Shaping a helical minibinder to a Pseudomonas antitoxin domain

A binder at this site has to cover greasy side chains while accommodating the positive charges beside them. The target, an antitoxin Xre/MbcA/ParS toxin-binding domain-containing protein from the Pseudomonas syringae group, presents phenylalanines, methionines and exposed backbone, flanked by lysines and arginines.

The target sequence: MFTDARRENTYVAYKARLRTYLHIAPDASGQDIRKLIDSGFPVSTAKSFCDAVKLSPADRDQIIPVETLTAGLELGKPLTPHQSDRLYRFAHITAMAESIFGSDEKAMQWLSKPKKRFSGKSPLSMLTTTEGASQVEGMLIQLAEGFAF

The starting binder, a 94-residue miniprotein: PSELERQIAAVERQMEAVFDRYVAKWNKEFDELWDEVMRLRREAAAAGSGEAEREMERQIRQAIQRFARKMAPYIREYAALARRLEDLKRRLAA

Co-folded model of the target and the binder:
């Protein structure tokens, strides 16, 4: 278990990163976030997130295919709810890891490294499903709190 | 004033170093715990009895306790540094 001060700083940092990546207000409720996903994030938001995090082309393609990205930027069309949910999962987990580790580089190294719990898959590769993202989130919480299971 | 600021920076660096060691140890010990839990589950499933399942549950609880004991020194060291950092920051603000 780490101090309450570290936990408070992690939460503040997480909210700030989520605001930067997806423009979600720090006081947004779960219902507010669901409405944003249902409305669709701008394609430009997805591009900015992928660039800021420096995702590989393969990981970026898990969020939005390059041809959809190009067409969406030209037309100004928002992501679909399914694409927005996927973007949210990636941004949520990335922001969480960055806040826990206190370093974008350390977070991405952890998220990119294969884990035995995931049968040799990386945490990033687990984010393509809601179930996989939940498992990654659980592992990050366990790490941050100093326990397992 | 600059001495207290130097001490604060030094403690902050020590805390980050302890956290880095904690993360490395946690990753390694978690992988070992995961392997043990999966082995215990396979053995209990193969035996197929309520007695084997209860023994598996007991052994898993013990493995989790051993894991927690291995992580405790890092958590204690970090907490001690955090208390020192809080004290230094109070002295700087006075």

The binder meets the target with two helices. Each round makes two swaps in the template, the best design so far, which changes only when a variant beats it. All structures and outcomes here are computed, and none comes from an assay.

Round one changes Asp20 to Glu and Asp35 to Ile. These first-helix aspartates form salt bridges with the target's Lys106 and Lys116, respectively. My read of the prediction is a large loss in affinity. The variant has no reliable pose. Isoleucine cannot pair with a lysine, and glutamate holds its charge farther out, so either bridge may suffer.

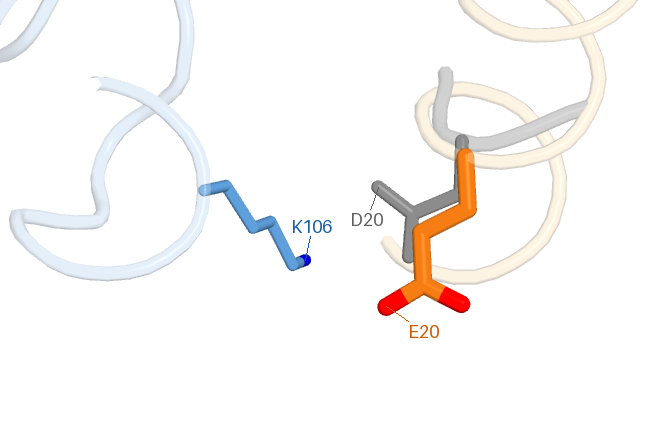
Asp20 to Glu near target Lys106, overlaid on the template's pose, with the old side chain gray, the new one orange and target residues blue. Dashes in these pictures mark polar contacts in a single prediction; only those that persist from model to model count as bonds in the text.

Round two swaps Phe19 to Met and Ala79 to Asn. Phe19, on the first helix, lies against target Phe2, Arg6, Ile100 and Phe101, while Ala79, on the second, only grazes Thr3. The predicted affinity exceeds the template's, and both swaps carry forward. Met19 retains just Phe2, but Asn79 rests on Thr3 and hydrogen bonds to the backbone of target Met1. That bond may outweigh the lost packing, though neither swap is tested alone.

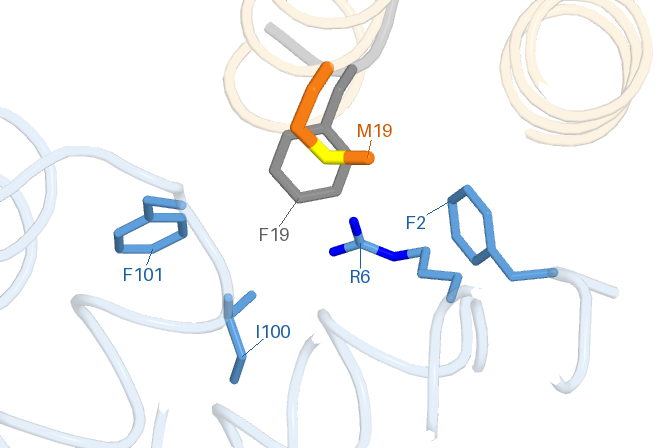
Phe19 to Met, with target Phe2, Arg6, Ile100 and Phe101.

Round three takes Trp34 to Glu and Asn79 to Leu. Trp34 covers target Lys116, Arg117 and Phe149, and Asn79 holds the Met1 backbone. All told, this variant is predicted to bind far more weakly. No convincing complex emerges. Glutamate offers a complementary charge but lacks the indole's broad face, and leucine's side chain cannot hydrogen bond, so both are plausible causes.

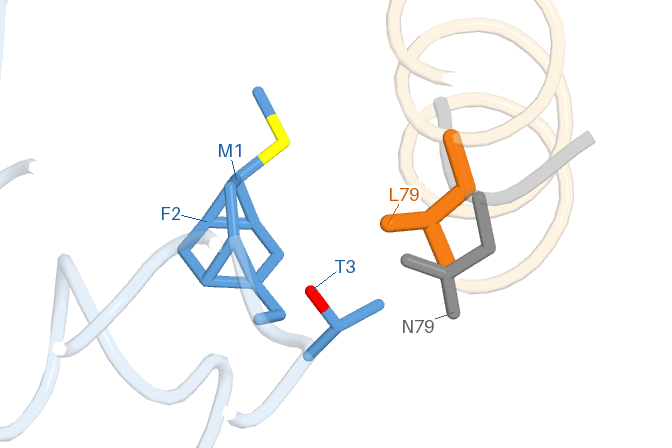
Asn79 to Leu, with target Met1, Phe2 and Thr3.

Round four pairs Asn27 to Trp with Ile75 to Arg. Asn27 hydrogen bonds to target Trp110, and Ile75 sits against Met1 and Phe2. The modelled interaction loses much of its strength, and the binder's placement becomes uncertain. Tryptophan may be too bulky for the asparagine's space, while arginine brings charge to a nonpolar patch.

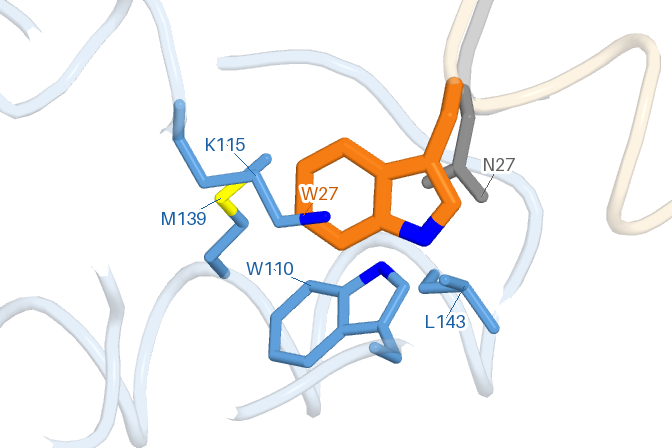
Asn27 to Trp, overlaid on the template's pose, among target Trp110, Lys115, Met139 and Leu143.

Round five changes Phe67 to Tyr and Asn79 to Asp. Phe67 contacts Phe147 and Ala148 in the target's tail, while Asn79 bonds to Met1 at the other end of that chain. The pair appears to impair predicted binding severely, leaving no dependable pose. Aspartate lacks the amide's hydrogen bond donor, and the tyrosine hydroxyl might be buried without a partner.

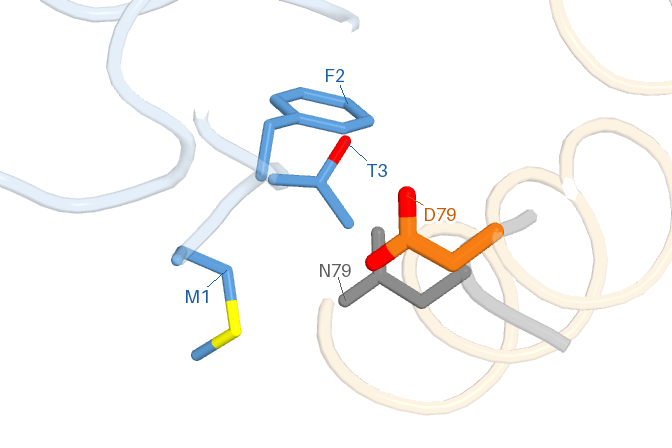
Asn79 to Asp, with target Met1, Phe2 and Thr3.

Round six swaps Met19 to Ile and Tyr78 to Arg. Both old residues touch target Phe2, and Tyr78 also leans on Arg6 and hydrogen bonds to it. These swaps are expected to lower affinity sharply. The complex is too uncertain to read, but an arginine beside Arg6 could be repelled, and branched isoleucine may fit poorly.

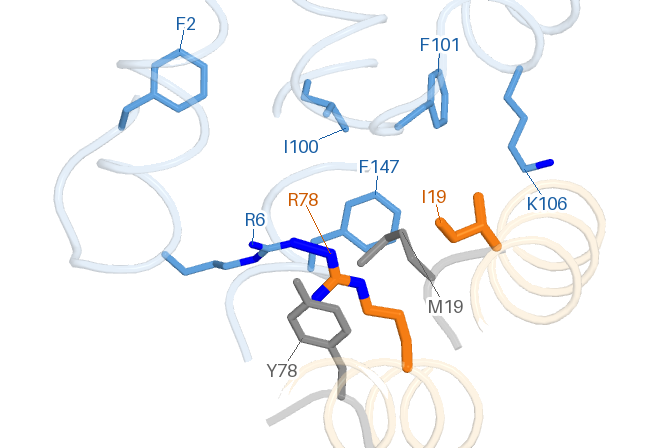
Tyr78 to Arg and Met19 to Ile, with target residues including Phe2, Arg6 and Phe101.

Round seven takes Asn27 to Tyr and Asp31 to Trp. Asn27 is the partner of target Trp110, and Asp31 lies against Lys116. I read the prediction as a steep drop in affinity, with no trustworthy pose. Two large rings on successive helical turns may crowd the target, and an acid near Lys116 is also lost.

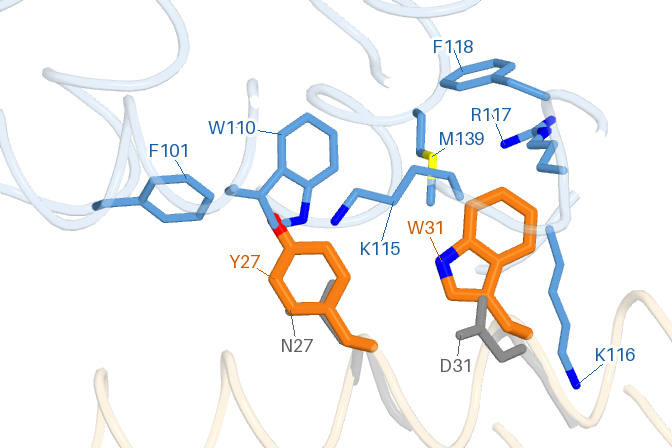
Asn27 to Tyr and Asp31 to Trp, overlaid on the template's pose, near target Trp110, Lys115, Lys116 and Arg117.

Round eight combines Asp20 to Tyr with Ile75 to Thr. Asp20 pairs with target Lys106, while Ile75 covers Met1 and Phe2. The computed affinity trails the template's by a wide margin. Without a settled pose the cause is open, although the swaps remove both a charge partner and some hydrophobic surface.

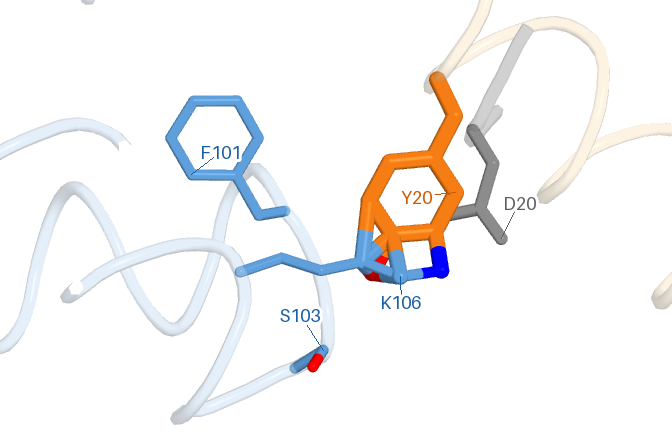
Asp20 to Tyr, with target Phe101, Ser103 and Lys106.

Round nine changes Phe67 to Met and Tyr78 to Asn. The first ring meets target Phe147 and Ala148, the second Phe2 and Arg6. On balance, the variant is predicted to bind about as well as the template, which stays. Met67 makes no lasting contact, and Asn78 keeps only Phe2. Apparently these rings contribute less than their contacts suggest.

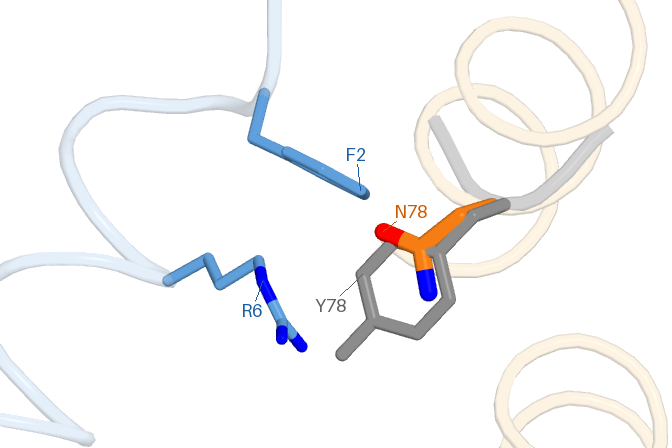
Tyr78 to Asn, with target Phe2 and Arg6.

Round ten swaps Phe30 to Tyr and Ile75 to Phe. Phe30 nestles against target Arg117, Met139 and Ala148, and Ile75 against Met1 and Phe2. The modelled interaction gains strength, making this variant the template. Tyr30 keeps the old contacts, reaches Phe149 and hydrogen bonds to Arg117. Phe75 extends its patch to Gly146. The added bond, the wider nonpolar cover or both could explain the gain.

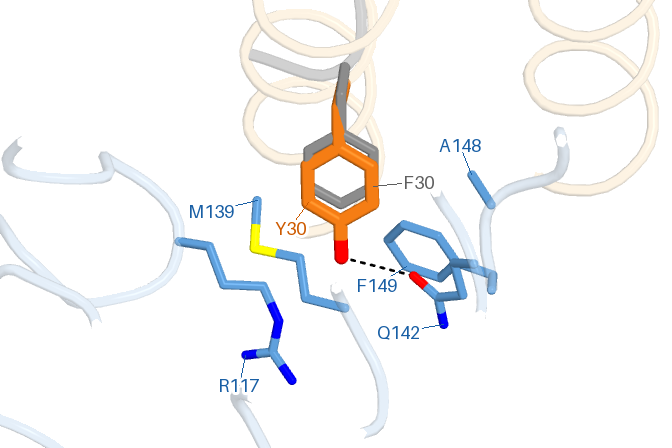
Phe30 to Tyr, with target Arg117, Met139, Gln142, Ala148 and Phe149.

Round eleven takes Tyr22 to His and Leu33 to Phe. Tyr22 rests on target Phe2 and Leu143 and bonds to the latter's backbone, while Leu33 touches Phe149. The swaps appear to weaken predicted binding greatly. His22 keeps the bond but loses the packing, and Phe33 meets Ala148 instead of Phe149. Binder Trp26 also loses its bond to the Phe147 backbone, suggesting that the target's tail is less well seated.

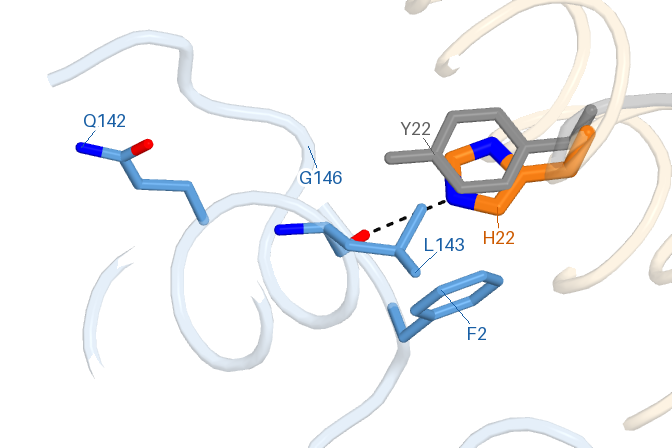
Tyr22 to His, with target Phe2, Gln142, Leu143 and Gly146.

Round twelve pairs Tyr30 to Val with Phe67 to Ile. Tyr30 bonds to target Arg117 and contacts Met139, Ala148 and Phe149, and Phe67 meets Phe147 and Ala148. The pair is expected to lower affinity. Val30 only brushes Arg117 and Ala148, and Ile67 retains Ala148 alone. Since the earlier Met67 variant holds level without its ring, valine is the likelier cause, offering neither broad packing nor a hydrogen bond.

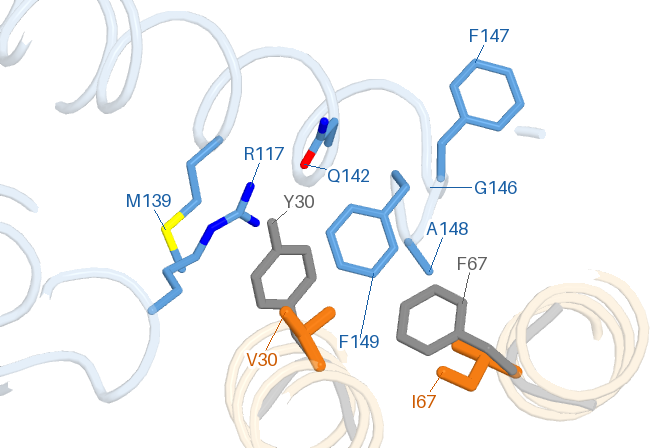
Tyr30 to Val and Phe67 to Ile, with target residues including Arg117, Met139, Phe147 and Ala148.

Round thirteen changes Val37 to Pro and Met71 to Phe. Val37 sits against target Phe149, while Met71, on the second helix, scarcely reaches Gly146. My reading is a large loss in predicted affinity. Neither new residue holds a steady contact, and Trp26 loses its bond to target Phe147. Proline, lacking a backbone hydrogen bond donor, may distort the helix that supports the tail.

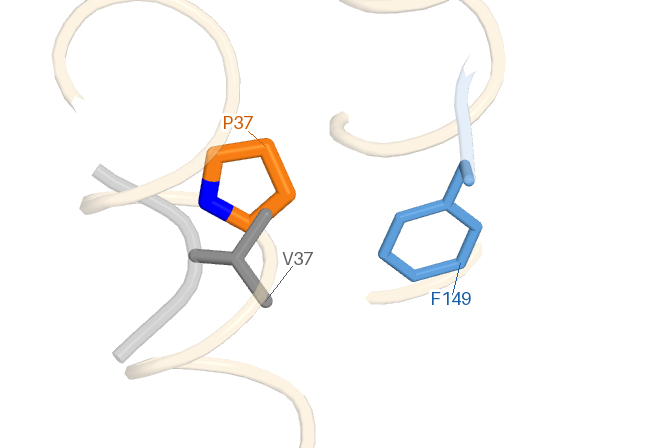
Val37 to Pro, with target Phe149.

Round fourteen swaps Met19 to Gln and Leu33 to Tyr. In this template Met19 touches target Phe2 and Arg6, and Leu33 touches Phe149. The predicted affinity falls far below the template's, and no clear pose forms. Both swaps put polar groups beside target phenylalanines, where shedding water may go unrepaid.

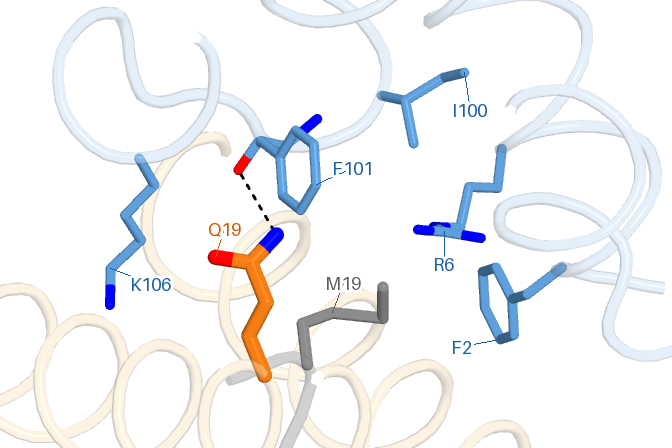
Met19 to Gln, with target Phe2, Arg6, Ile100, Phe101 and Lys106.

Round fifteen takes Tyr22 to Leu and Trp34 to Asn. Tyr22 engages target Phe2 and Leu143, and Trp34 spans Lys116, Arg117 and Phe149. Altogether, the variant binds much more weakly in the prediction. The binder shifts, with Leu22 now against Phe147, and Met19 leaves target Phe2 and Arg6. Asn34 hydrogen bonds to Arg117 but gives up Lys116 and Phe149. The two rings probably help hold the first helix in register.

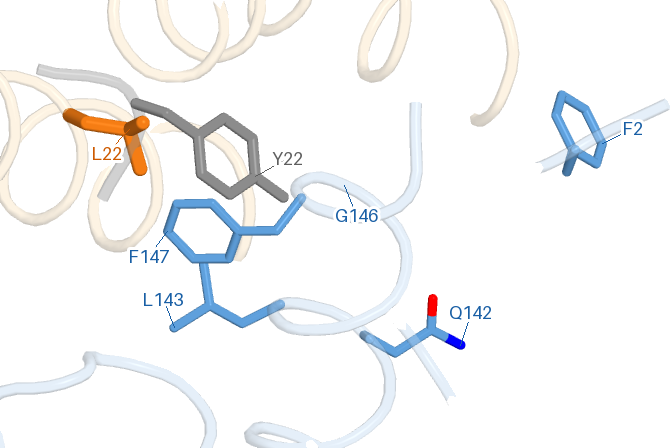
Tyr22 to Leu, with target Phe2, Gln142, Leu143, Gly146 and Phe147.

Round sixteen combines Met19 to Phe with Tyr30 to Asn. Met19 contacts target Phe2 and Arg6, while Tyr30 bonds to Arg117 and lies on Met139, Ala148 and Phe149. The computed interaction grows stronger, and both swaps enter the template. Phe19 recovers Ile100 and Phe101. Asn30 gives up the ring's packing but hydrogen bonds to both Arg117 and the Ala148 backbone. Polar bonding may suffice at position 30, though the restored Phe19 could account for the gain.

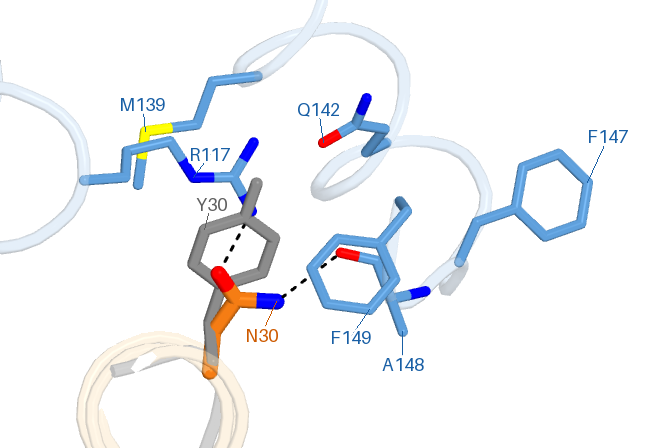
Tyr30 to Asn, with target residues including Arg117, Met139, Ala148 and Phe149.

Round seventeen changes Asp35 to Glu and Tyr74 to Gln. Asp35 forms a salt bridge with target Lys116, and Tyr74 lightly touches Phe2. The pair appears to cut predicted binding drastically. Glu35 keeps the bridge and Gln74 has no stable contact, which hardly explains so large a drop. However, binder Tyr22 loses target Phe2 and a bond to the Gly146 backbone, so Tyr74 may brace its neighbors.

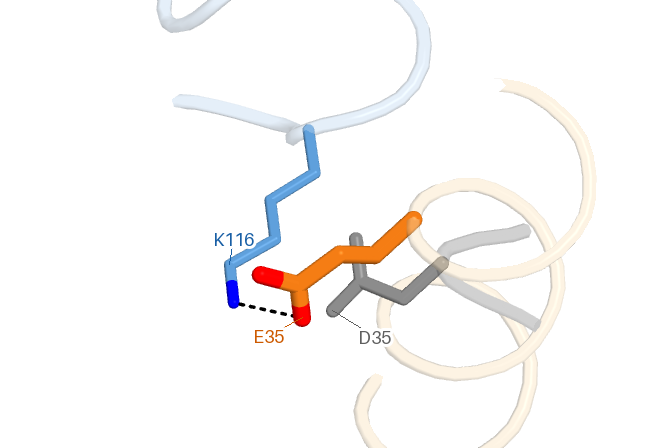
Asp35 to Glu, with target Lys116.

The best design overall comes from round sixteen: PSELERQIAAVERQMEAVFDRYVAKWNKENDELWDEVMRLRREAAAAGSGEAEREMERQIRQAIQRFARKMAPYFREYNALARRLEDLKRRLAA

It differs from the start by Phe30 to Asn, Ile75 to Phe and Ala79 to Asn. Its predicted binding is far stronger, and its interface is modelled with confidence.

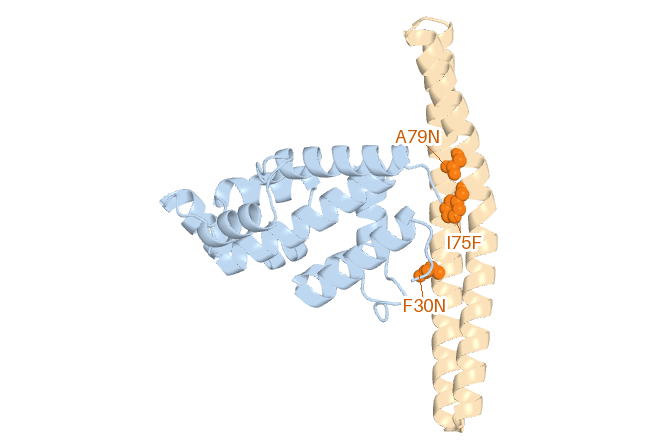
The final complex, with the target pale blue, the binder pale orange and side chains that differ from the start as orange spheres.

The predictions favor a first helix with a hydrophobic face: binder Phe19, Tyr22, Val23 and Trp26 across target Phe2, Phe101, Met139 and Leu143, then Leu33, Trp34 and Val37 around Phe149. On the second helix, Phe75 covers target Met1, Phe2 and Gly146, while the rings at 67 and 78 seem more negotiable.

Around that core, the favored design places aspartates at 20 and 35 opposite target Lys106 and Lys116. Asparagines at 27, 30 and 79 bond to target Trp110, to Arg117 and Ala148, and to the backbone of Met1 and Thr3, respectively. Because swaps always come in pairs, each preference is an inference, but the predictions argue against removing the rings at 22 or 34, adding bulk at 27 or 33, putting polar side chains at 19 or 75, replacing Asn79 with leucine or aspartate, and placing proline in the first helix.